Target, a DinB-like domain-containing protein from Owenweeksia hongkongensis: MIRSEYLSDLRHTAREIRNDVQKEFYFLESEDLRRRPAPDKWSIIEVFAHINIFQAFYIKEISKALEAAPDMDADETHISWLGKQFIKSMKPSEEGVIAMKMPTFAKADPIKRAKKGIVINEKVVFSDFISDIEEMEDLIIKSYDKDITAVKVPTFLPFVKITIADALGFNMAHVERHILQAKNILE

Starting binder, a 92-residue minibinder: GLSPQDRAEMEAFAREIKKALVALLRKQFPDVDDPVATYVSKAGDEDALDAFIAEHADDDDPDPEALEILRALHNLLQFAPGPNLQSFLSAP

Structure prediction before any mutation:
């Protein structure tokens, strides 16, 4: 597939998400941000705290991998089979379609973190989200002239690595899924 | 269908997941005579890992983080692509 088109689509998605967050979530009252729909379901602010943990990991690992990525003039890339499975696992399920389910580890689970006494600061969570989505945009821009299939990025799964191209798509799909989840919490 | 490249990637993934699972089972349940054979006999049931843990964990609490990883690996093996992965898990 065409590398520039793939990256431009991701960049557009990142901009749309940033705009939606600023418009729909940024000014909500604390009560609306903190309300869990059920005792075992995340509140809006907990969803954003989870996004921030996930995105910070991939920002760090993609940034390291890009430093090692060779320059590449050809405007070509590829999403690996594994990358496709990871990305599909983040998309909304269609009825009758079975997809790989990615686990939520305790270190990224807001309910388990709350039980350990970790307190969420709403202002910091939104500030970090905006900073992180902008950093992801910068990483996408840095990828336009790189071989983004040549270097592997660690994942949360032990011994499992994906390419830079896979990780960019996976992170953006994960953010998209959780923004939809946060929108569905709104009344 | 899978392309020859996609099939090779899927098979490599399955080998790494099985390898990690086997290593983790042996580390976390050292007093079980053959934890790999016991787990493989239960593979294909979503609750099989929970049943294995309930049966064998009473005397030594496994590391909670290691159990979390073990559950993740088990779930990936249940939902990884197609019957070829399930056949791979059932093989010795």
């Amino acid at each position: 597939m065409i590398r520039s088109e793939y990256l431009s689509d991701l960049r557009h998605t990142a901009r749309e998400i940033r705009n939606d967050v600023q418009k729909e979530f940024y000014f909500l009252e604390s009560e609306d941000l903190r309300r869990r729909p059920a005792p075992d379901k995340w509140s809006i602010i907990e969803v954003f705290a989870h996004i921030n943990i996930f995105q910070a990991f991939y920002i760090k690992e993609i940034s390291k991998a890009l430093e090692a990525a060779p320059d590449m003039d050809a405007d070509e890339t590829h999403i690996s089979w594994l990358g496709k499975q990871f990305i599909k696992s983040m998309k909304p399920s269609e009825e009758g379609v079975i997809a790989m389910k990615m686990p939520t580890f305790a270190k990224a689970d807001p309910i388990k973190r709350a039980k350990k006494g970790i307190v969420i600061n709403e202002k910091v969570v939104f500030s970090d989200f905006i900073s992180d989505i902008e950093e992801m945009e910068d990483l996408i821009i840095k990828s336009y002239d790189k071989d983004i299939t040549a270097v592997k990025v660690p994942t949360f799964l032990p011994f499992v690595k994906i390419t830079i191209a896979d990780a960019l798509g996976f992170n953006m799909a994960h953010v998209e899924r959780h923004i939809l989840q946060a929108k569905n919490i709104l009344e | 269908g899978l392309s020859p490249q996609d099939r090779a990637e899927m098979e490599a993934f399955a080998r790494e997941i099985k390898k990690a699972l086997v290593a983790l089972l042996r580390k976390q349940f050292p007093d079980v005579d053959d934890p790999v054979a016991t787990y493989v006999s239960k593979a294909g049931d979503e609750d099989a890992l929970d049943a294995f843990i309930a049966e064998h964990a009473d005397d030594d609490d496994p590391d909670p983080e290691a159990l979390e990883i073990l559950r993740a690996l088990h779930n990936l093996l249940q939902f990884a692509p197609g019957p070829n992965l399930q056949s791979f898990l059932s093989a010795p």

The binder meets the target with helices 1 and 4. Helix 1 rests against target W81 and L82 and reaches F159 and V160 in a target loop. Helix 4 lies along the target loop that carries M100, P103 and F105, and also touches target L157 and P158. Every structure and binding effect here comes from prediction, not laboratory testing.

Substitutions are always in the binder, and each step is compared with the baseline, the best design so far.

## Step 1: E68K

E68, in helix 4, lies against target F105 and A106 and hydrogen-bonds to the A106 backbone. E68K leaves predicted binding essentially unchanged. The lysine bonds to the target T104 backbone instead and sits near the like charge of target K112. Gains and losses may cancel, and the baseline stays.

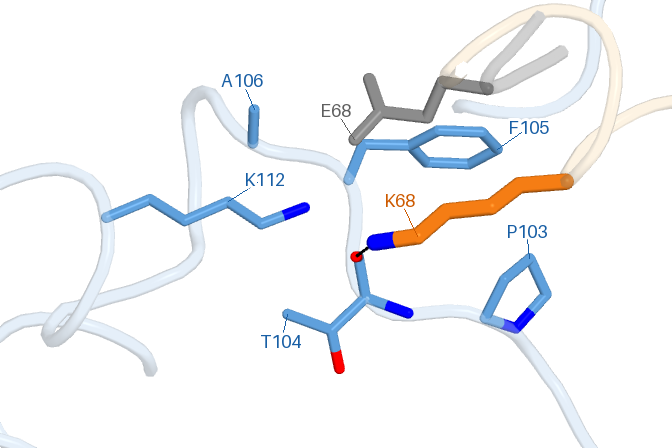
E68K near target T104, F105, A106 and K112, with the old side chain gray, the new one orange and target residues blue. These views use one predicted model apiece and draw its polar contacts as dashes; the text counts only contacts that most of the models share.

## Step 2: D6Y, F13Y, I17L, E68H

In helix 1, D6 touches target W81 and forms a salt bridge with K84, F13 contacts target W81, L82, M100 and V160, and I17 grazes V160. E68 holds the target A106 backbone. For this variant, predicted affinity declines sharply. No reliable binding mode emerges. Losing the salt bridge or pushing a hydroxyl into a hydrophobic patch could contribute, but neither is isolated. The set is dropped.

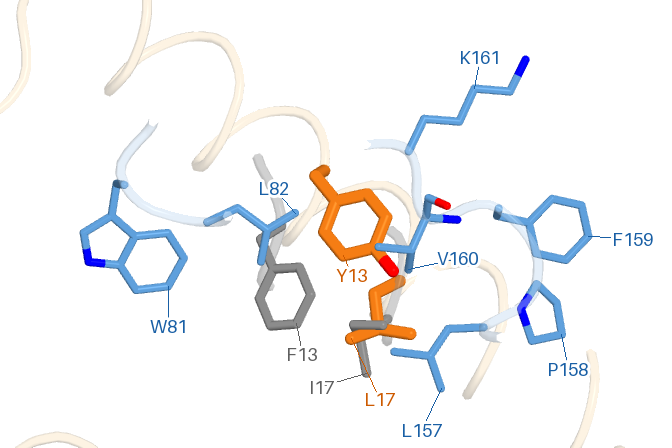
F13Y and I17L laid onto the earlier pose, near target W81, L82 and L157 to K161.

## Step 3: L2M, Q5R, E9N, E68K

L2, in the opening loop, brushes target W81, and Q5, in helix 1, brushes target H78. E9 lies against target S80 and W81 and bonds to the W81 backbone, while E68 again faces target F105 and A106. Placed in the baseline, these substitutions shift predicted binding very unfavorably. The complex cannot be placed with confidence. Since E68K alone is tolerated, suspicion falls on the N-terminal changes or the combination. None is kept.

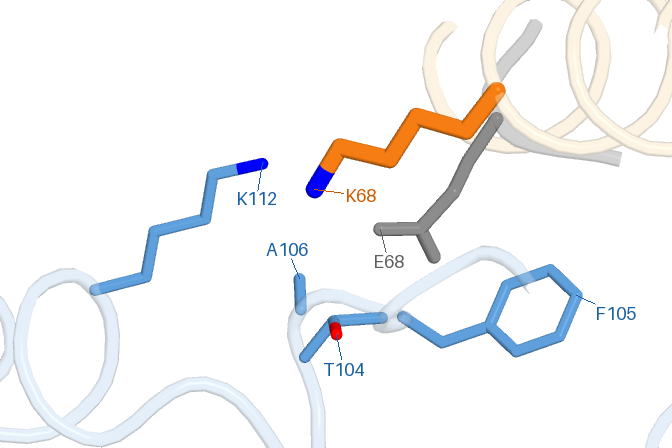
E68K laid onto the earlier pose, near target T104, F105, A106 and K112.

## Step 4: L24W, L73H, P81L

L24, in helix 1, and L73 and P81, in helix 4, have no consistent target contact. Relative to the baseline, the trio is predicted to favor complex formation strongly. W24 reaches target F159, while H73 contacts P158 and F159 and hydrogen-bonds to the P158 backbone. Binder I17 also meets F159, and Q5 and E9 engage target H78.

Enclosing the exposed phenylalanine and pairing a loop backbone group plausibly both help. Binder L81 makes no steady contact, though removing proline may regularize its helix. The credit cannot be divided, and all three enter the baseline.

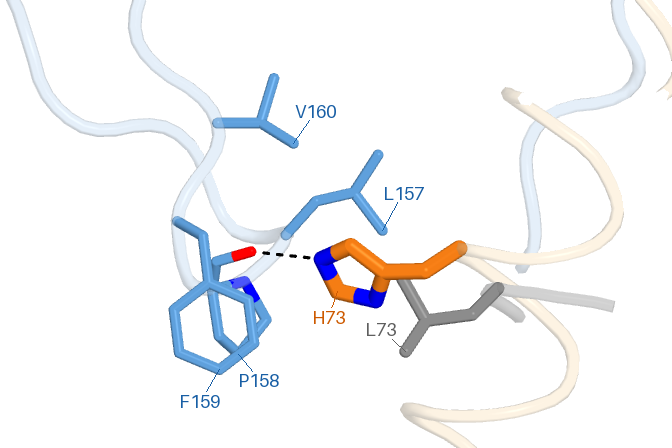
L73H beside target L157, P158, F159 and V160.

## Step 5: D31S

D31 sits in a binder loop with no lasting target contact. D31S leaves modelled binding about the same. Serine makes no contact either, which probably explains the indifference, and D31 stays.

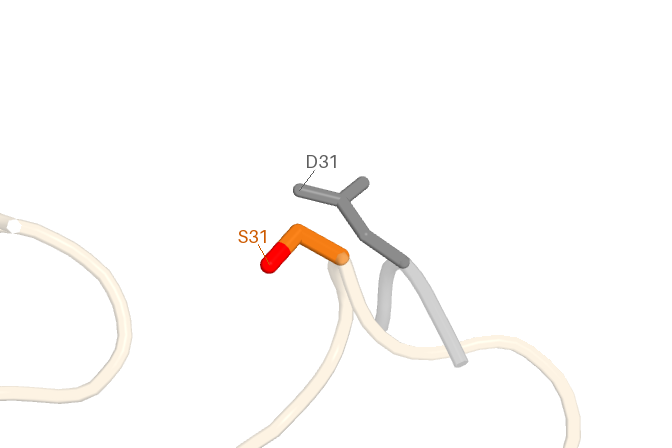
D31S, with no target residue close enough to draw.

## Step 6: L2M, M10L, F13L, W24L

L2 grazes target W81 and M10 rests on it. F13 spans target W81, L82 and V160, and W24 covers F159. For this variant, computed affinity declines. M2 and L10 both contact W81, but L13 retains only V160, and L24 falls short of F159. The salt bridge from D6 to target K84 and the contacts of Q5 with target H78 also disappear. Leucine probably lacks the reach of the two aromatics, though neither change is tested alone. The baseline stands.

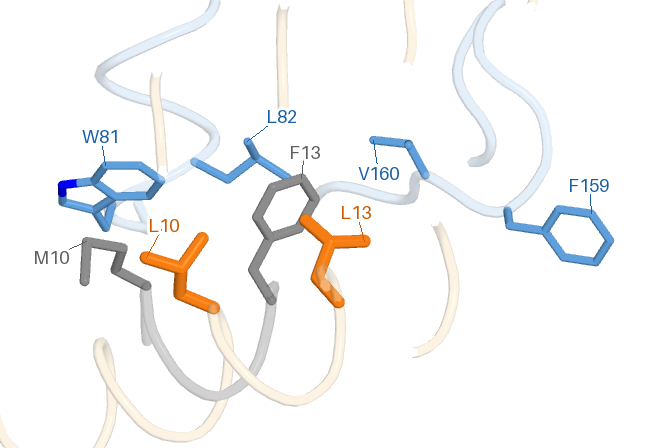
F13L and M10L near target W81, L82, F159 and V160.

## Step 7: Q5I

Q5 now lies against target H78 and hydrogen-bonds to it. Placed in the baseline, Q5I leaves predicted binding roughly where it was. Isoleucine only skims H78, so the hydrogen bond appears dispensable. Q5 is retained.

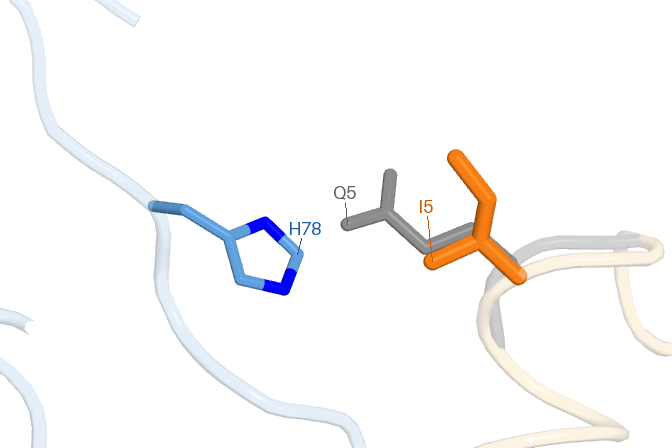
Q5I beside target H78.

## Step 8: Q5F

The same glutamine, bonded to target H78, becomes phenylalanine. Relative to the baseline, Q5F seems to disfavor the modelled complex. The ring does contact H78. The lost hydrogen bond is a poor explanation, since isoleucine loses it harmlessly. Ring bulk may matter, but the contacts do not settle it. Q5F is dropped.

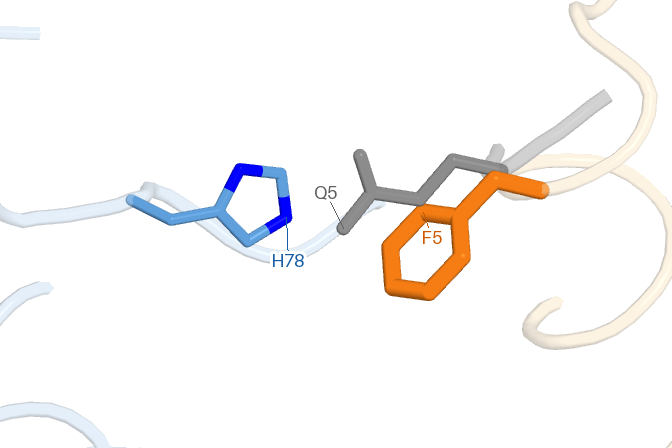
Q5F beside target H78.

## Step 9: A72Q, L76R, F79Y

In helix 4, A72 lightly touches target P103, F105 and L157, and L76 rests on M100 and L157. F79 sits among target W81, Q85, I98, A99 and M100. Together the substitutions greatly weaken predicted binding.

Q72 contacts only target P103, and R76 lies against L157 and V160. Y79 gains a hydrogen bond to target Q85 but loses W81 and I98. Binder I17 and H73 also lose packing against target F159 and P158, respectively. Polar groups likely suit this hydrophobic surface poorly, especially a charge with no evident partner. All three are discarded.

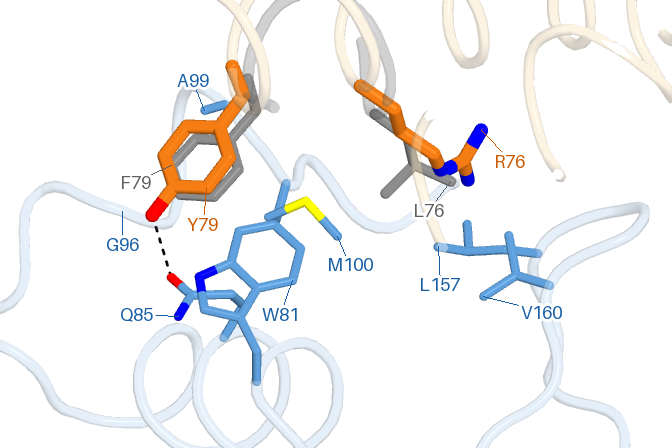
F79Y and L76R among target W81, Q85, A99, M100, L157 and V160.

## Step 10: A66P

A66, early in helix 4, has no stable target contact. For the A66P variant, predicted affinity improves. Proline makes no contact itself, but binder I69 gains target F159, and the H73 hydrogen bond moves from the target P158 backbone to that of F159. Proline is often accommodated at the start of a helix and may subtly reposition this one. A66P joins the baseline.

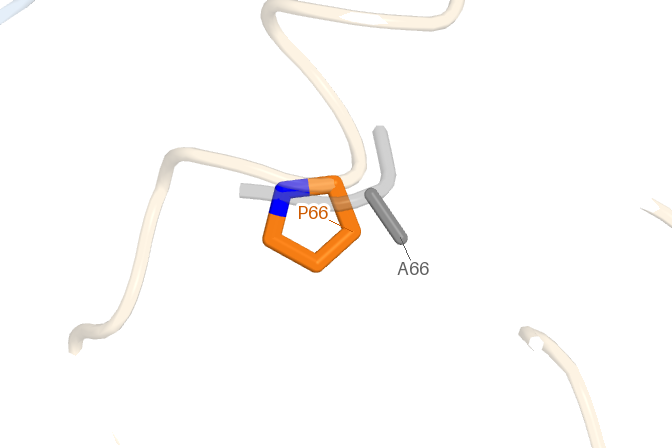
A66P, with no target residue within drawing range.

## Step 11: M10L, F13M, L21M, A72L

M10 contacts target W81, F13 contacts W81, L82 and V160, and L21 grazes F159. A72 now rests on target P103 and F105. Placed in the baseline, this set shifts computed binding unfavorably.

L72 adds target M102 and L157, L10 keeps W81, and binder E9 gains a salt bridge to target K152. However, M13 loses W81, M21 loses F159, and the polar links to target H78 and K84 vanish. As in step 6, replacing M10 and F13 accompanies a decline, perhaps by loosening helix 1. Any benefit of L72 is masked, and the set is dropped.

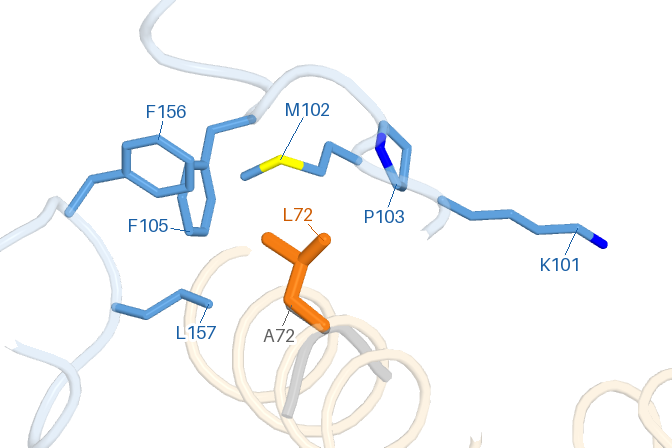
A72L near target M102, P103, F105 and L157.

## Step 12: Q5E, A43F, H73V

Q5 hydrogen-bonds to target H78, and A43, in helix 2, has no steady contact. H73 lies against target L157, P158 and F159 and bonds to the F159 backbone. Relative to the baseline, the variant is predicted to disfavor complex formation strongly.

V73 keeps only F159, neither E5 nor F43 holds the target, and binder A80 loses target W81. Valine is short and its side chain cannot hydrogen-bond, making H73V a likely contributor, though the other changes may share the cost. The baseline is unchanged.

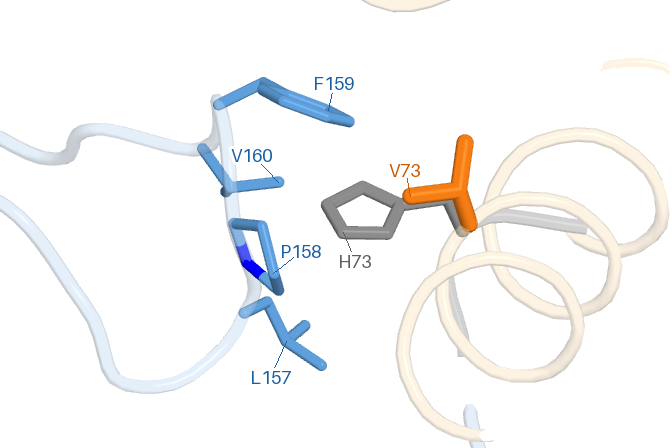
H73V beside target L157, P158, F159 and V160.

## Step 13: D31S

Loop residue D31, still without a target partner, is changed again in a baseline that now includes A66P. D31S leaves predicted binding about the same. Serine again makes no steady contact and is not kept.

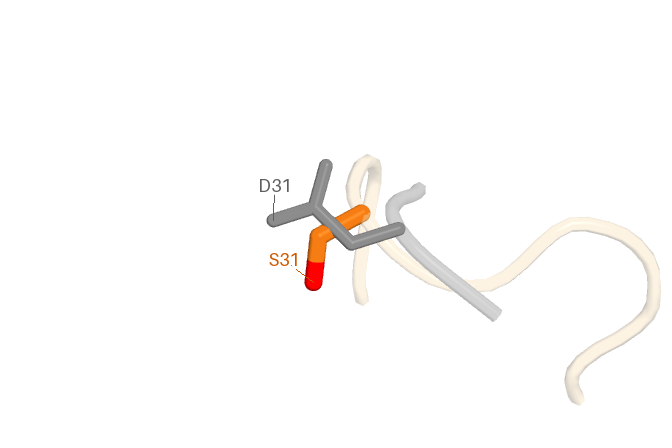
D31S, with no target residue near enough to show.

## Step 14: V36T, V40T, A43M, L77I

V36, V40 and A43, in helix 2, and L77, in helix 4, all lack persistent target contacts. For this variant, modelled affinity improves. The new side chains lack them too. Elsewhere, binder L21 settles on target F159, E68 forms a salt bridge with target K112, and H73 bonds to the target P158 backbone. Meanwhile, F13 and I17 lose target V160, and E9 loses its bond to target H78. The effect is presumably indirect, through the binder's internal packing. All four are carried forward.

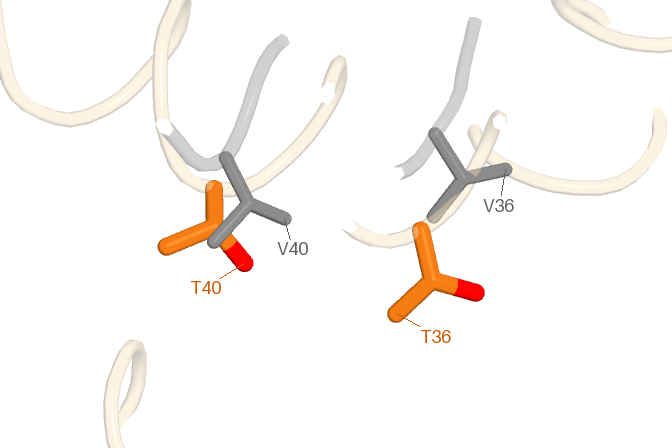
V36T and V40T with the old binder laid onto the new pose, and no target residue close enough to draw.

## Step 15: K27E, K42I, A72M, Q78T

K27 in helix 1, K42 in helix 2 and Q78 in helix 4 have no regular target contact, while A72 touches target F105 and L157. Placed in the baseline, these substitutions shift predicted binding favorably.

M72 keeps both contacts and adds target P103, although H73 loses packing against target P158. The other new residues stay off the interface. Flexible methionine may fill this hydrophobic recess better than alanine, but it is not isolated, and leucine here belongs to a weaker variant in step 11. All four are kept.

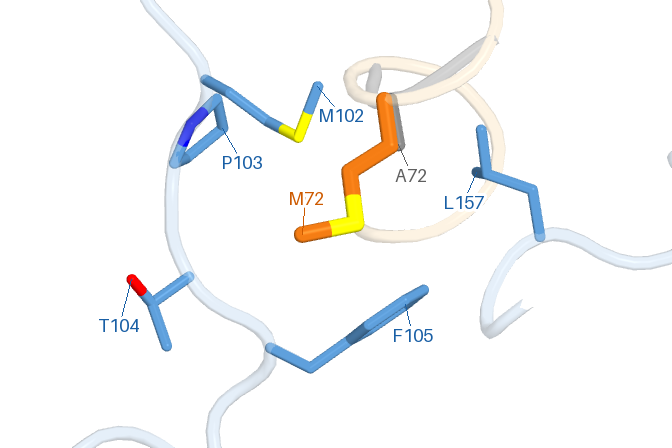
A72M near target M102, P103, T104, F105 and L157.

## What the target favors

The best design combines steps 4, 10, 14 and 15. Its modelled interface is confident, and it is predicted to bind far better than the starting binder.

Final sequence: GLSPQDRAEMEAFAREIKKALVAWLREQFPDVDDPTATYTSIMGDEDALDAFIAEHADDDDPDPEPLEILRMHHNLITFALGPNLQSFLSAP

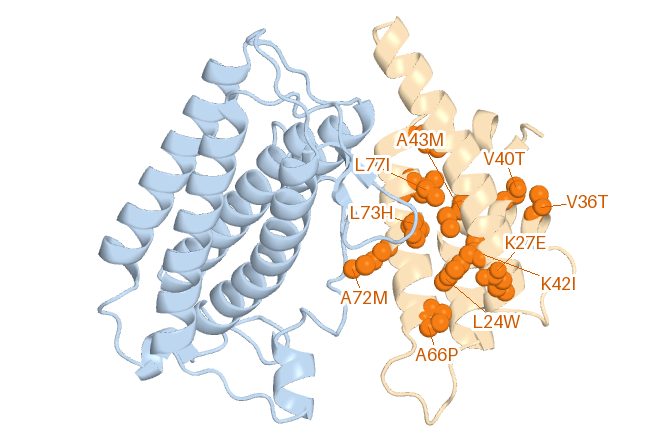
The final complex, with the target pale blue, the binder pale orange and side chains that differ from the start as orange spheres.

The predictions favor hydrophobic cover for target W81 and F159. Binder M10, F13, A80 and L81 surround W81, while A20, L21 and W24 meet F159, with large aromatics apparently preferred at 13 and 24. Helix 4 is best served by nonpolar side chains: I69 on target P158, M72 among target P103, F105 and L157, L76 on target F86, L157 and V160, and F79 against target Q85, A99 and M100.

The favored polar contacts are histidine at 73, bonding to the target backbone around P158, and acids at the rim. Binder D6 and E65 pair with target K84 and K107, while E9 and E68 bond to the target W81 and A106 backbones, although 68 tolerates lysine. Proline at 66 is favored without touching the target.

The predictions argue against phenylalanine at 5. With less certainty, because these changes come in groups, they also discourage replacing F13, shrinking W24 or H73, and putting polar or charged side chains at 72, 76 and 79.